# An antibody Fv against a bacterial phosphoribosyltransferase domain

The starting design is an antibody Fv that sits across a helix, a strand and the neighbouring loops of a bacterial phosphoribosyltransferase domain-containing protein. All structures and changes in binding described here are computed, and none has been measured.

Target: MAKTFDEVMERFRSIAFEDEFDMIVAIANGGIVPAGIINQRLQKEIHLLKINLRDEYQHPKYDQPKLLAPIDFDFRDKRILLVDDRIKTGSTIKLAKELMQEARMIKTFAVNGNADYALFDEACFKFPWIV

Starting Fv: VH: EVQLVQSGAEVKKPGASVKVSCKASGYTFTDYDIYWVRQAPGQGLEWIGEIDPEDGYTNFNEKFKSRATLTVDTSTSTAYLELSSLRSEDTAVYYCARDIVYMYWGQGTLVTVSS VL: DIQMTQSPSSLSASVGDRVTITCKASQNVYANLAWFQQKPGKAPKGLIYSATLLASGVPSRFSGSGSGTDFTLTISSLQPEDFATYYCQQSYSSSLTFGQGTKVEIK

Modelled complex:
């Protein structure tokens, strides 16, 4: 089942942020588009965290998520909104939190899934920005 | 503040088992994995395995998979390594450490296996 | 298993020297590489994680670089307390492996 672009955008516009952030960290690649959209509201630096569970052909490659590039930003003592498109098992989020454990605060954002800030938390659906 | 305190030295005979404890304090025990590493006298570091205290998920070095057991007791914030069928080459200092960044290590437990 | 090969196996250096230790992985480990320092009779101490990130409380004279298969630990100006054995470790594969170690000694 798919959501319309308008339906998803209404949720981006209406979600209430109760925390303040110093930066947005997007889980690449799924988090890039959502991070860009939410940053129209937050106006913070966006950084990429390259963690992947799948190979270049979208097949499962690892039992656990893996870091694919050095972390090239300073997260120490920062308040971070960590953005991904889907959070199901949370294994990618757990790795990200371990790697950035010296941050002051990490709150999670998902388009769909279990997060501190979530637009939806339901069965898997196709995102409208997928081309 | 974060501390990992290990059980004391052990002397064992070949064929026996040993169980080393690692008591954690200063943080929420279930938030971070526990890693086990050993070092034979005059040798380098060797990874044994890891355990996630939240759900008990374990991952082992294949060398130890048939003889090693990793467990946790969340009520006491303690991780355990049990190594069975001991041989003289298992003589080593055994360490526990917290999570993938390895910032916190136990003091080590010397296990000596001799006839 | 991914083999981690350190170079050199040992070196002699003076206080104030720039020291470079390399670690080569037999397969691409991306940025999943840590560096440790160990002094005799002590537990190892984490220095660098994720190839380039300095662990809290580690002096800024330590730095890490590289990704993929080739990694470097650099001590910009060696101090008396830096004479130790250094290890790299990959965490990319399900079976984590250490390098064989590099002993840094007083010249």
């Amino acid at each position: 089942m798919a959501k319309t672009f308008d339906e998803v955008m209404e949720r981006f516009r209406s979600i209430a942020f109760e925390d303040e952030f110093d930066m947005i960290v997007a889980i690449a690649n799924g988090g890039i588009v959502p991070a860009g959209i939410i940053n129209q509201r937050l106006q913070k630096e966006i950084h990429l965290l390259k963690i992947n569970l799948r190979d270049e052909y979208q097949h499962p490659k690892y039992d656990q998520p893996k870091l694919l590039a050095p972390i090239d930003f300073d997260f120490r003592d920062k308040r971070i909104l960590l953005v991904d498109d889907r959070i199901k098992t949370g294994s990618t989020i757990k790795l990200a939190k371990e790697l950035m454990q010296e941050a002051r605060m990490i709150k999670t954002f998902a388009v769909n899934g279990n997060a501190d800030y979530a637009l939806f938390d339901e069965a898997c659906f196709k995102f409208p920005w997928i081309v | 503040e974060v501390q990992l305190v290990q059980s004391g030295a052990e002397v064992k005979k070949p064929g026996a088992s040993v169980k080393v404890s690692c008591k954690a304090s200063g943080y929420t025990f279930t938030d971070y994995d526990i890693y086990w590493v050993r070092q034979a006298p005059g040798q380098g570091l060797e990874w044994i395995g890891e355990i996630d205290p939240e759900d008990g998920y374990t991952n082992f070095n294949e060398k130890f998979k048939s003889r090693a057991t990793l467990t946790v007791d969340t009520s006491t914030s303690t991780a355990y390594l049990e190594l069975s069928s001991l041989r003289s080459e298992d003589t080593a200092v055994y360490y526990c450490a917290r999570d993938i960044v390895y910032m916190y290590w136990g003091q080590g437990t010397l296990v000596t296996v001799s006839s | 298993d991914i083999q981690m090969t350190q170079s050199p196996s040992s070196l002699s250096a003076s206080v104030g020297d720039r020291v470079t230790i390399t670690c080569k992985a037999s397969q691409n480990v991306y940025a999943n590489l840590a560096w440790f320092q160990q002094k005799p009779g002590k537990a190892p101490k984490g220095l660098i994680y994720s190839a380039t990130l300095l662990a809290s409380g580690v002096p800024s004279r330590f730095s890490g670089s590289g990704s993929g298969t080739d990694f470097t630990l650099t001590i910009s100006s060696l101090q008396p307390e830096d004479f130790a054995t250094y290890y790299c470790q990959q965490s990319y594969s399900s079976s984590l492996t250490f390098g064989q170690g590099t002993k840094v000694e007083i010249k």

Numbering runs sequentially along each chain. Antibody residues are marked VH or VL, and unmarked residues belong to the target.

VH faces the helix. VH D33 and VH D52 form salt bridges with K94, although VH D33 also lies near the like charge of E98. VH Y32 rests on E98, VH R98 hydrogen-bonds to Q101, and VH M103 lies against E102. VL follows the stretch from K66 to P70 with CDR-L1 and CDR-L3, while CDR-L2 reaches I71, F75, R76 and E102.

Each mutant is made from, and compared with, the best design so far, which I call the baseline.

## CDR-L2 at E102

The first mutant is VL S56N, replacing a serine that hydrogen-bonds to E102. The predicted interaction is essentially unaffected, and the serine stays. The asparagine leans on E102 and hydrogen-bonds to it through the backbone, so one polar contact seems to have been traded for another of similar worth.

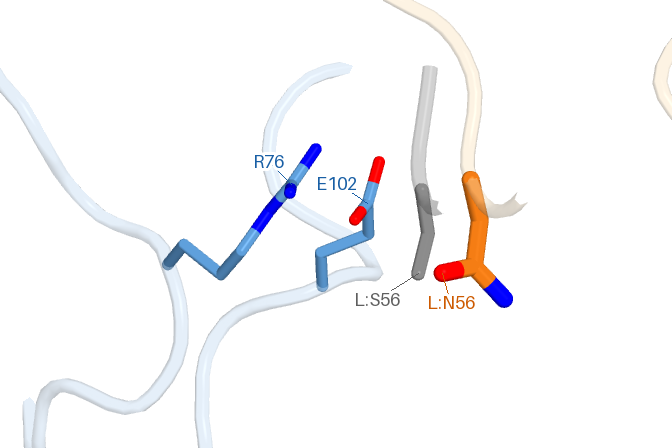
VL S56N near target R76 and E102, with the old side chain in gray, the new one in orange and target residues in blue. Throughout, dashed lines are the polar contacts of just the one model drawn; the discussion ignores those that don't recur across predictions.

## CDR-L1 at the L67 strand

VL N32R changes an asparagine that lies against L67 and hydrogen-bonds to its backbone. This mutant is predicted to perform far worse than the baseline and is dropped. No reliable bound arrangement emerges, so there are no new contacts to read. A short amide suits an exposed strand edge, and arginine is probably too long to take its place.

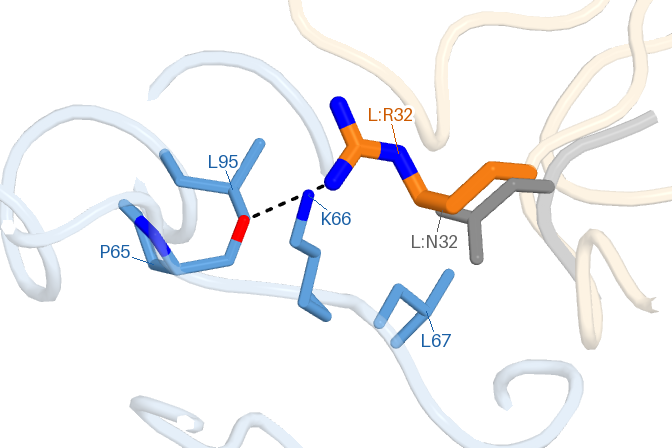
VL N32R with target P65, K66, L67 and L95.

VL N32Y puts an uncharged aromatic ring at the same site beside L67. The prediction flags a large loss of affinity, and the asparagine is retained. Again the complex has no trustworthy geometry. Since a neutral residue also fares badly, charge cannot be the whole story; bulk or the loss of the amide's hydrogen bond would fit both mutants.

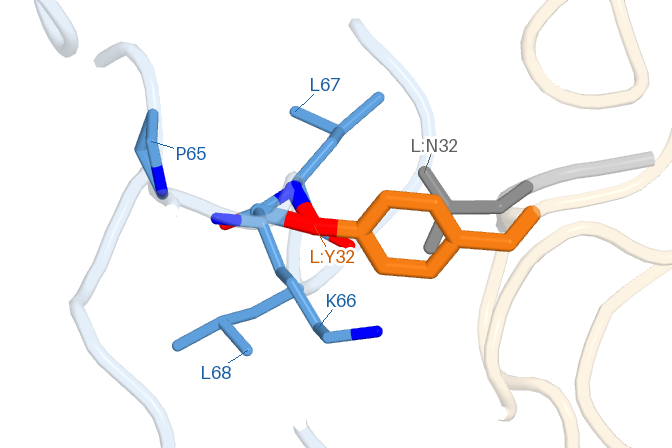
VL N32Y with target P65, K66, L67 and L68.

## The base of CDR-L2

VL A51V enlarges an alanine that has no consistent contact with the target. The predicted interaction benefits, and this mutant becomes the baseline. The valine makes no consistent contact either, so the interface does not explain the gain. A branched side chain might steady the loop, but that is conjecture.

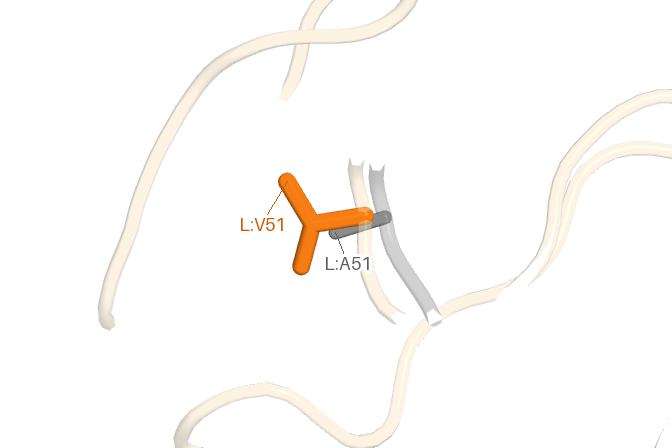
VL A51V, with no target residue near enough to be drawn.

Next door, VL S50G removes a side chain that only grazes L67, P70, I71 and L99. The mutant is predicted to outperform the baseline, so the glycine is carried forward with VL V51.

The glycine still brushes L67 and P70, and the more telling changes are around it. VL A31 gains a main-chain hydrogen bond with the backbone of L67, and VL V51 now rests on P70, while VH V101 loses its contact with L99. I suspect that taking a hydroxyl out of this hydrophobic patch lets VL settle closer to the strand.

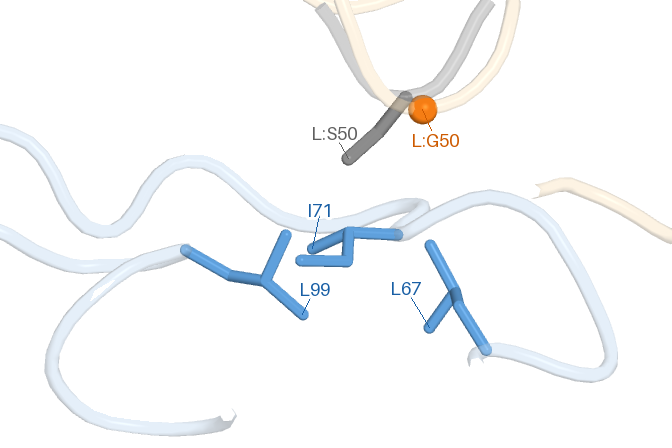
VL S50G with target L67, I71 and L99.

## The CDR-L3 rim

VL S94N alters a serine in marginal contact with R54. The substitution looks neutral for predicted affinity and is not adopted. The asparagine skims E56 instead, and neither side chain appears engaged enough to matter.

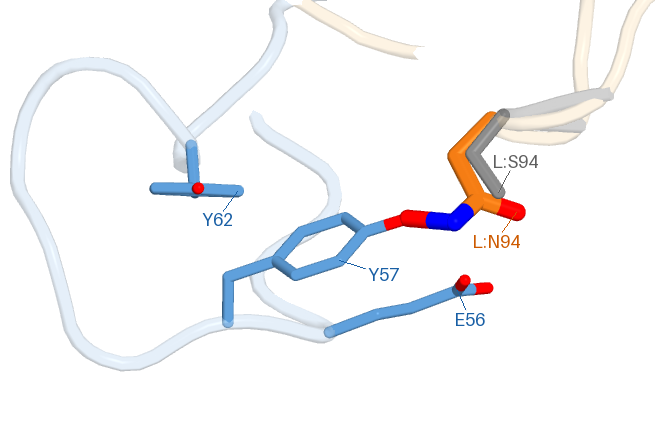
VL S94N with target E56, Y57 and Y62.

## Side chains of CDR-H1 and CDR-L1

VH Y32L/VL Y30V replaces two tyrosines, the first lying on E98 and the second on L68. The predicted interaction suffers badly, and both tyrosines stay.

The smaller residues still reach the same partners. VH I100 even gains a contact with E98, and VL S56 a backbone hydrogen bond to E102. However, the VL A31 hydrogen bond to L67 and the VL V51 contact with P70, which arrived with VL S50G, both disappear. The broad rings may help hold the Fv in that closer position, though the paired change cannot tell us which tyrosine matters more.

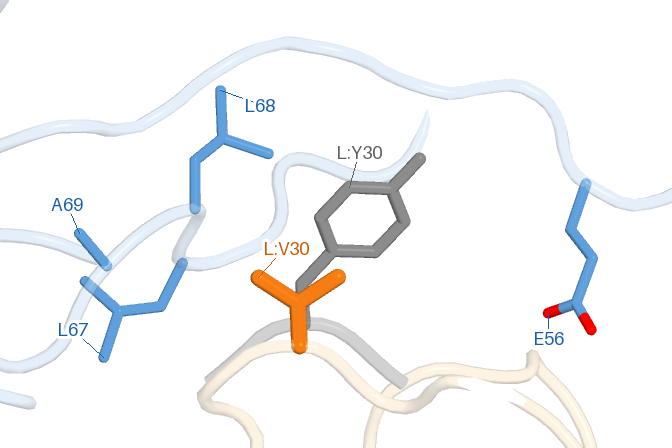
The VL Y30V substitution with target E56, L67, L68 and A69.

VL N32K returns to the asparagine that touches L67 and bonds to its backbone, now with VL G50 and VL V51 present. It is predicted to perform far below the baseline and is discarded. As with arginine and tyrosine, no dependable binding mode is found. Even a flexible chain does not serve, which suggests that the site needs the size and hydrogen-bonding geometry of asparagine.

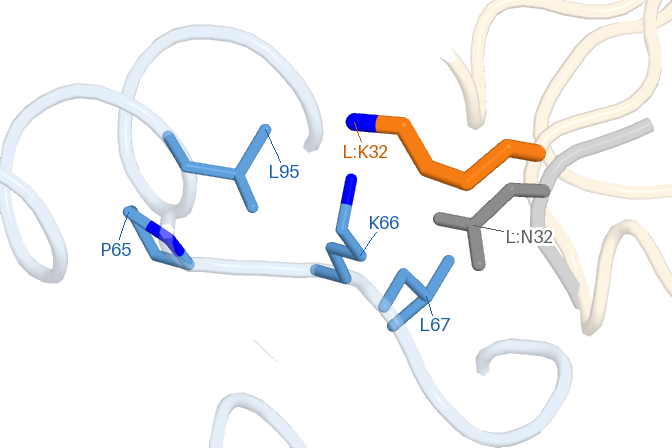
VL N32K with target P65, K66, L67 and L95.

## CDR-L3 at K66 and the flanking loops

VL A55P/Y92F combines substitutions in two loops. VL A55, in CDR-L2, lightly touches R76 and E102. VL Y92, in CDR-L3, lies on R54 and K66, hydrogen-bonds to the backbone of R54, and uses its own backbone to bond to K66. The prediction points to a gain in affinity, and both substitutions enter the baseline.

The phenylalanine gives up the hydrogen bond to R54 but keeps the other contacts, so the hydroxyl appears dispensable. The proline stays as peripheral as the alanine, while its neighbour VL S56 gains a backbone hydrogen bond to E102. Proline may stiffen CDR-L2 usefully, but neither substitution is tested alone, and the credit belongs to the pair.

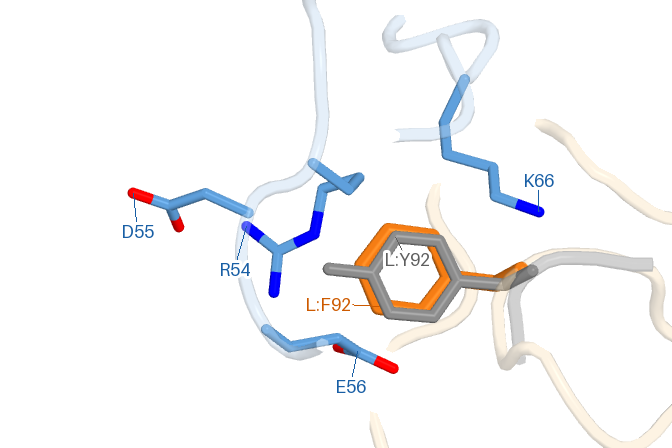
The VL Y92F substitution with target R54, D55, E56 and K66.

VL S91G trims a serine whose backbone hydrogen-bonds to K66. The modelled interaction is unaffected, and the baseline stands. Glycine makes the same bond, as expected for a contact that needs no side chain. VH I100 also comes to rest on L95, without evident benefit.

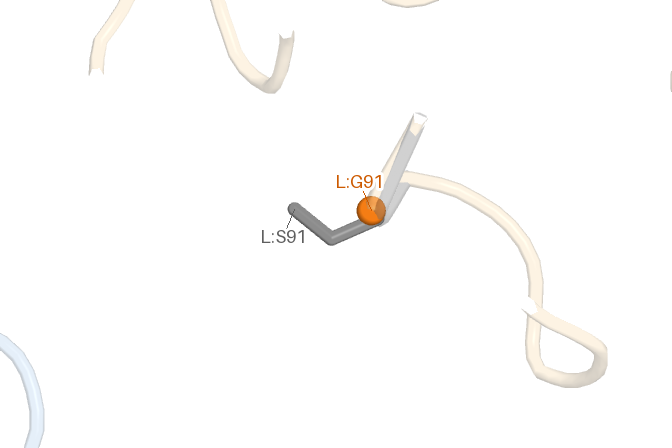
VL S91G, with no target residue close enough to show.

## The edge of CDR-H3

VH Y104H exchanges a tyrosine that just reaches Q101. The mutant is predicted to perform on par with the baseline, and the tyrosine remains. Histidine has no persistent contact with the target, so the glancing touch on Q101 probably contributes little.

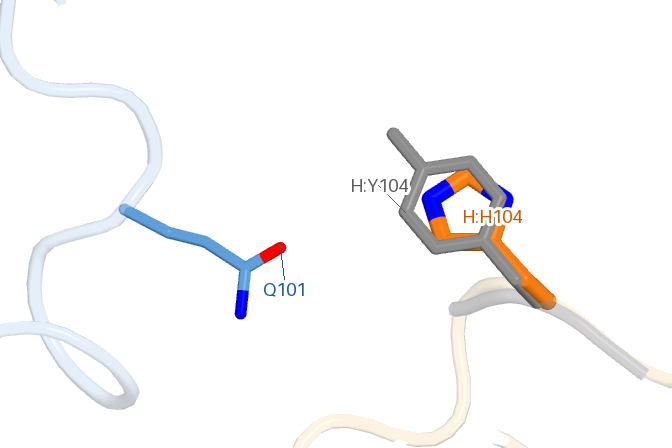
VH Y104H with target Q101.

## VL around P70, K66 and L99

VL V51L/S93A changes the valine resting on P70 and a serine that grazes K66. Predicted affinity looks unchanged, so neither substitution is kept. Leucine covers P70 as valine does, and the alanine only brushes E56 and K66. Either aliphatic residue seems adequate against the proline ring, although opposing effects could be hidden within the pair.

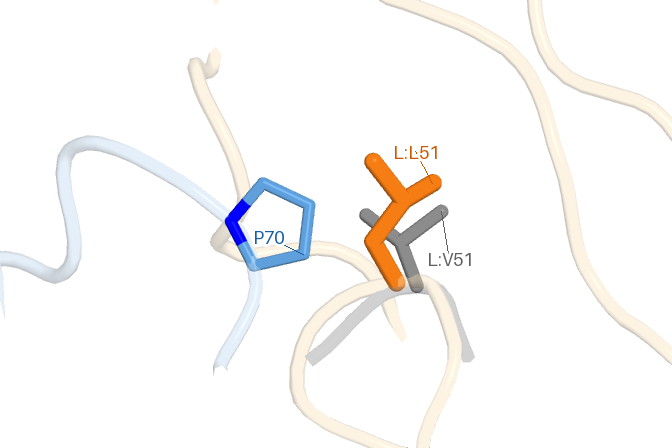
The VL V51L substitution with target P70.

VL F92M replaces the ring lying on R54 and K66, at the position whose backbone bonds to K66. The predicted interaction is much the same, and phenylalanine stays. Methionine reproduces these contacts. Arginine and lysine have long aliphatic stems, and a sizeable nonpolar side chain can apparently lie along them without being aromatic.

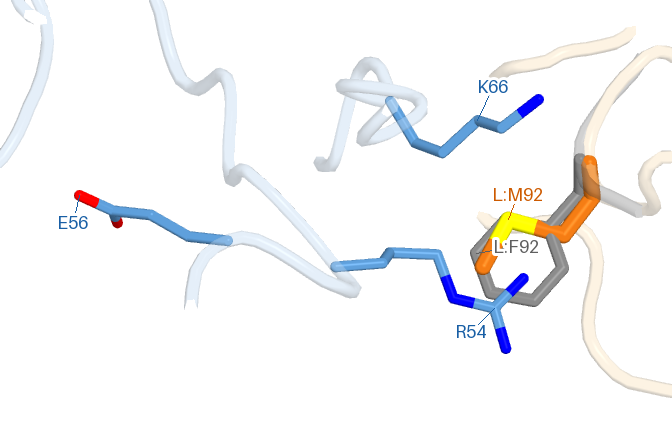
VL F92M with target R54, E56 and K66.

VL Y49L/S93R pairs a framework substitution with one in CDR-L3. In the current baseline, VL Y49 lies on L99 and hydrogen-bonds to its backbone, while VL S93 is only in slight contact with K66. The mutant is predicted to perform worse than the baseline and is set aside.

The leucine has no lasting contact with the target, VL L53 loses its contact with I71, and the arginine merely grazes K66. Losing the tyrosine's reach and hydroxyl is the more visible explanation, but a positive charge near K66 could also cost something, and the two effects are not separated.

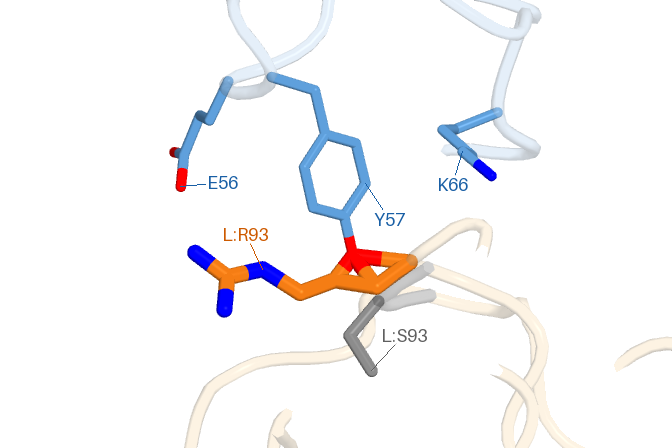
The VL S93R substitution with target E56, Y57 and K66.

## What the target favors

The best design carries VL S50G/A51V/A55P/Y92F with VH unchanged. It is predicted to bind far better than the starting Fv, and its modelled interface is well defined.

Final Fv: VH: EVQLVQSGAEVKKPGASVKVSCKASGYTFTDYDIYWVRQAPGQGLEWIGEIDPEDGYTNFNEKFKSRATLTVDTSTSTAYLELSSLRSEDTAVYYCARDIVYMYWGQGTLVTVSS VL: DIQMTQSPSSLSASVGDRVTITCKASQNVYANLAWFQQKPGKAPKGLIYGVTLLPSGVPSRFSGSGSGTDFTLTISSLQPEDFATYYCQQSFSSSLTFGQGTKVEIK

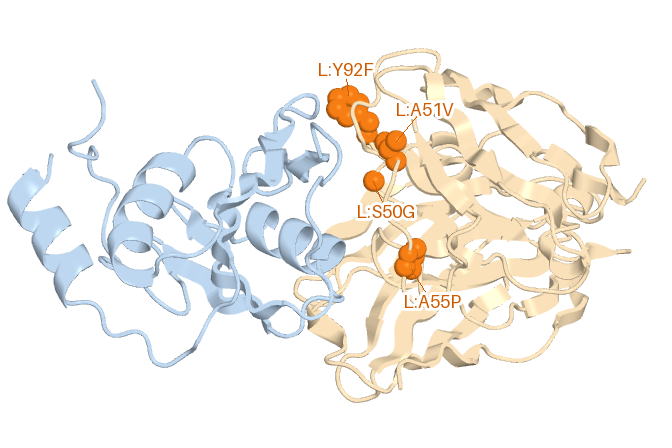
The final complex, with the target in pale blue, the Fv in pale orange and side chains that differ from the start as orange spheres.

The predictions favor a close fit along K66 to P70. That means asparagine at VL 32 for the L67 backbone, room for the main chain of VL A31 to bond there too, glycine at VL 50, and valine or probably leucine at VL 51 against P70. Over R54 and K66, phenylalanine or methionine serves at VL 92, while the backbones of VL 91 and VL 92 bond to K66. In CDR-L2, VL L53 covers I71 and F75, VL L54 bonds through its backbone to R76, and a small polar residue at VL 56 meets E102. Proline at VL 55 is supported only together with VL F92.

On the helix side, the model keeps VH D33 and VH D52 paired with K94, and VH R98 and VH D99 hydrogen-bonded to Q101, though none of these is tested by substitution. The tyrosines at VH 32, VL 30 and VL 49, lying on E98, L68 and L99, seem worth keeping, with the caution that each was replaced only in a double mutant.

Above all, the predictions argue against long or bulky residues at VL 32, and against shrinking the VH 32 and VL 30 rings together. The substitutions tried at the rim positions VL 94 and VH 104 make little predicted difference.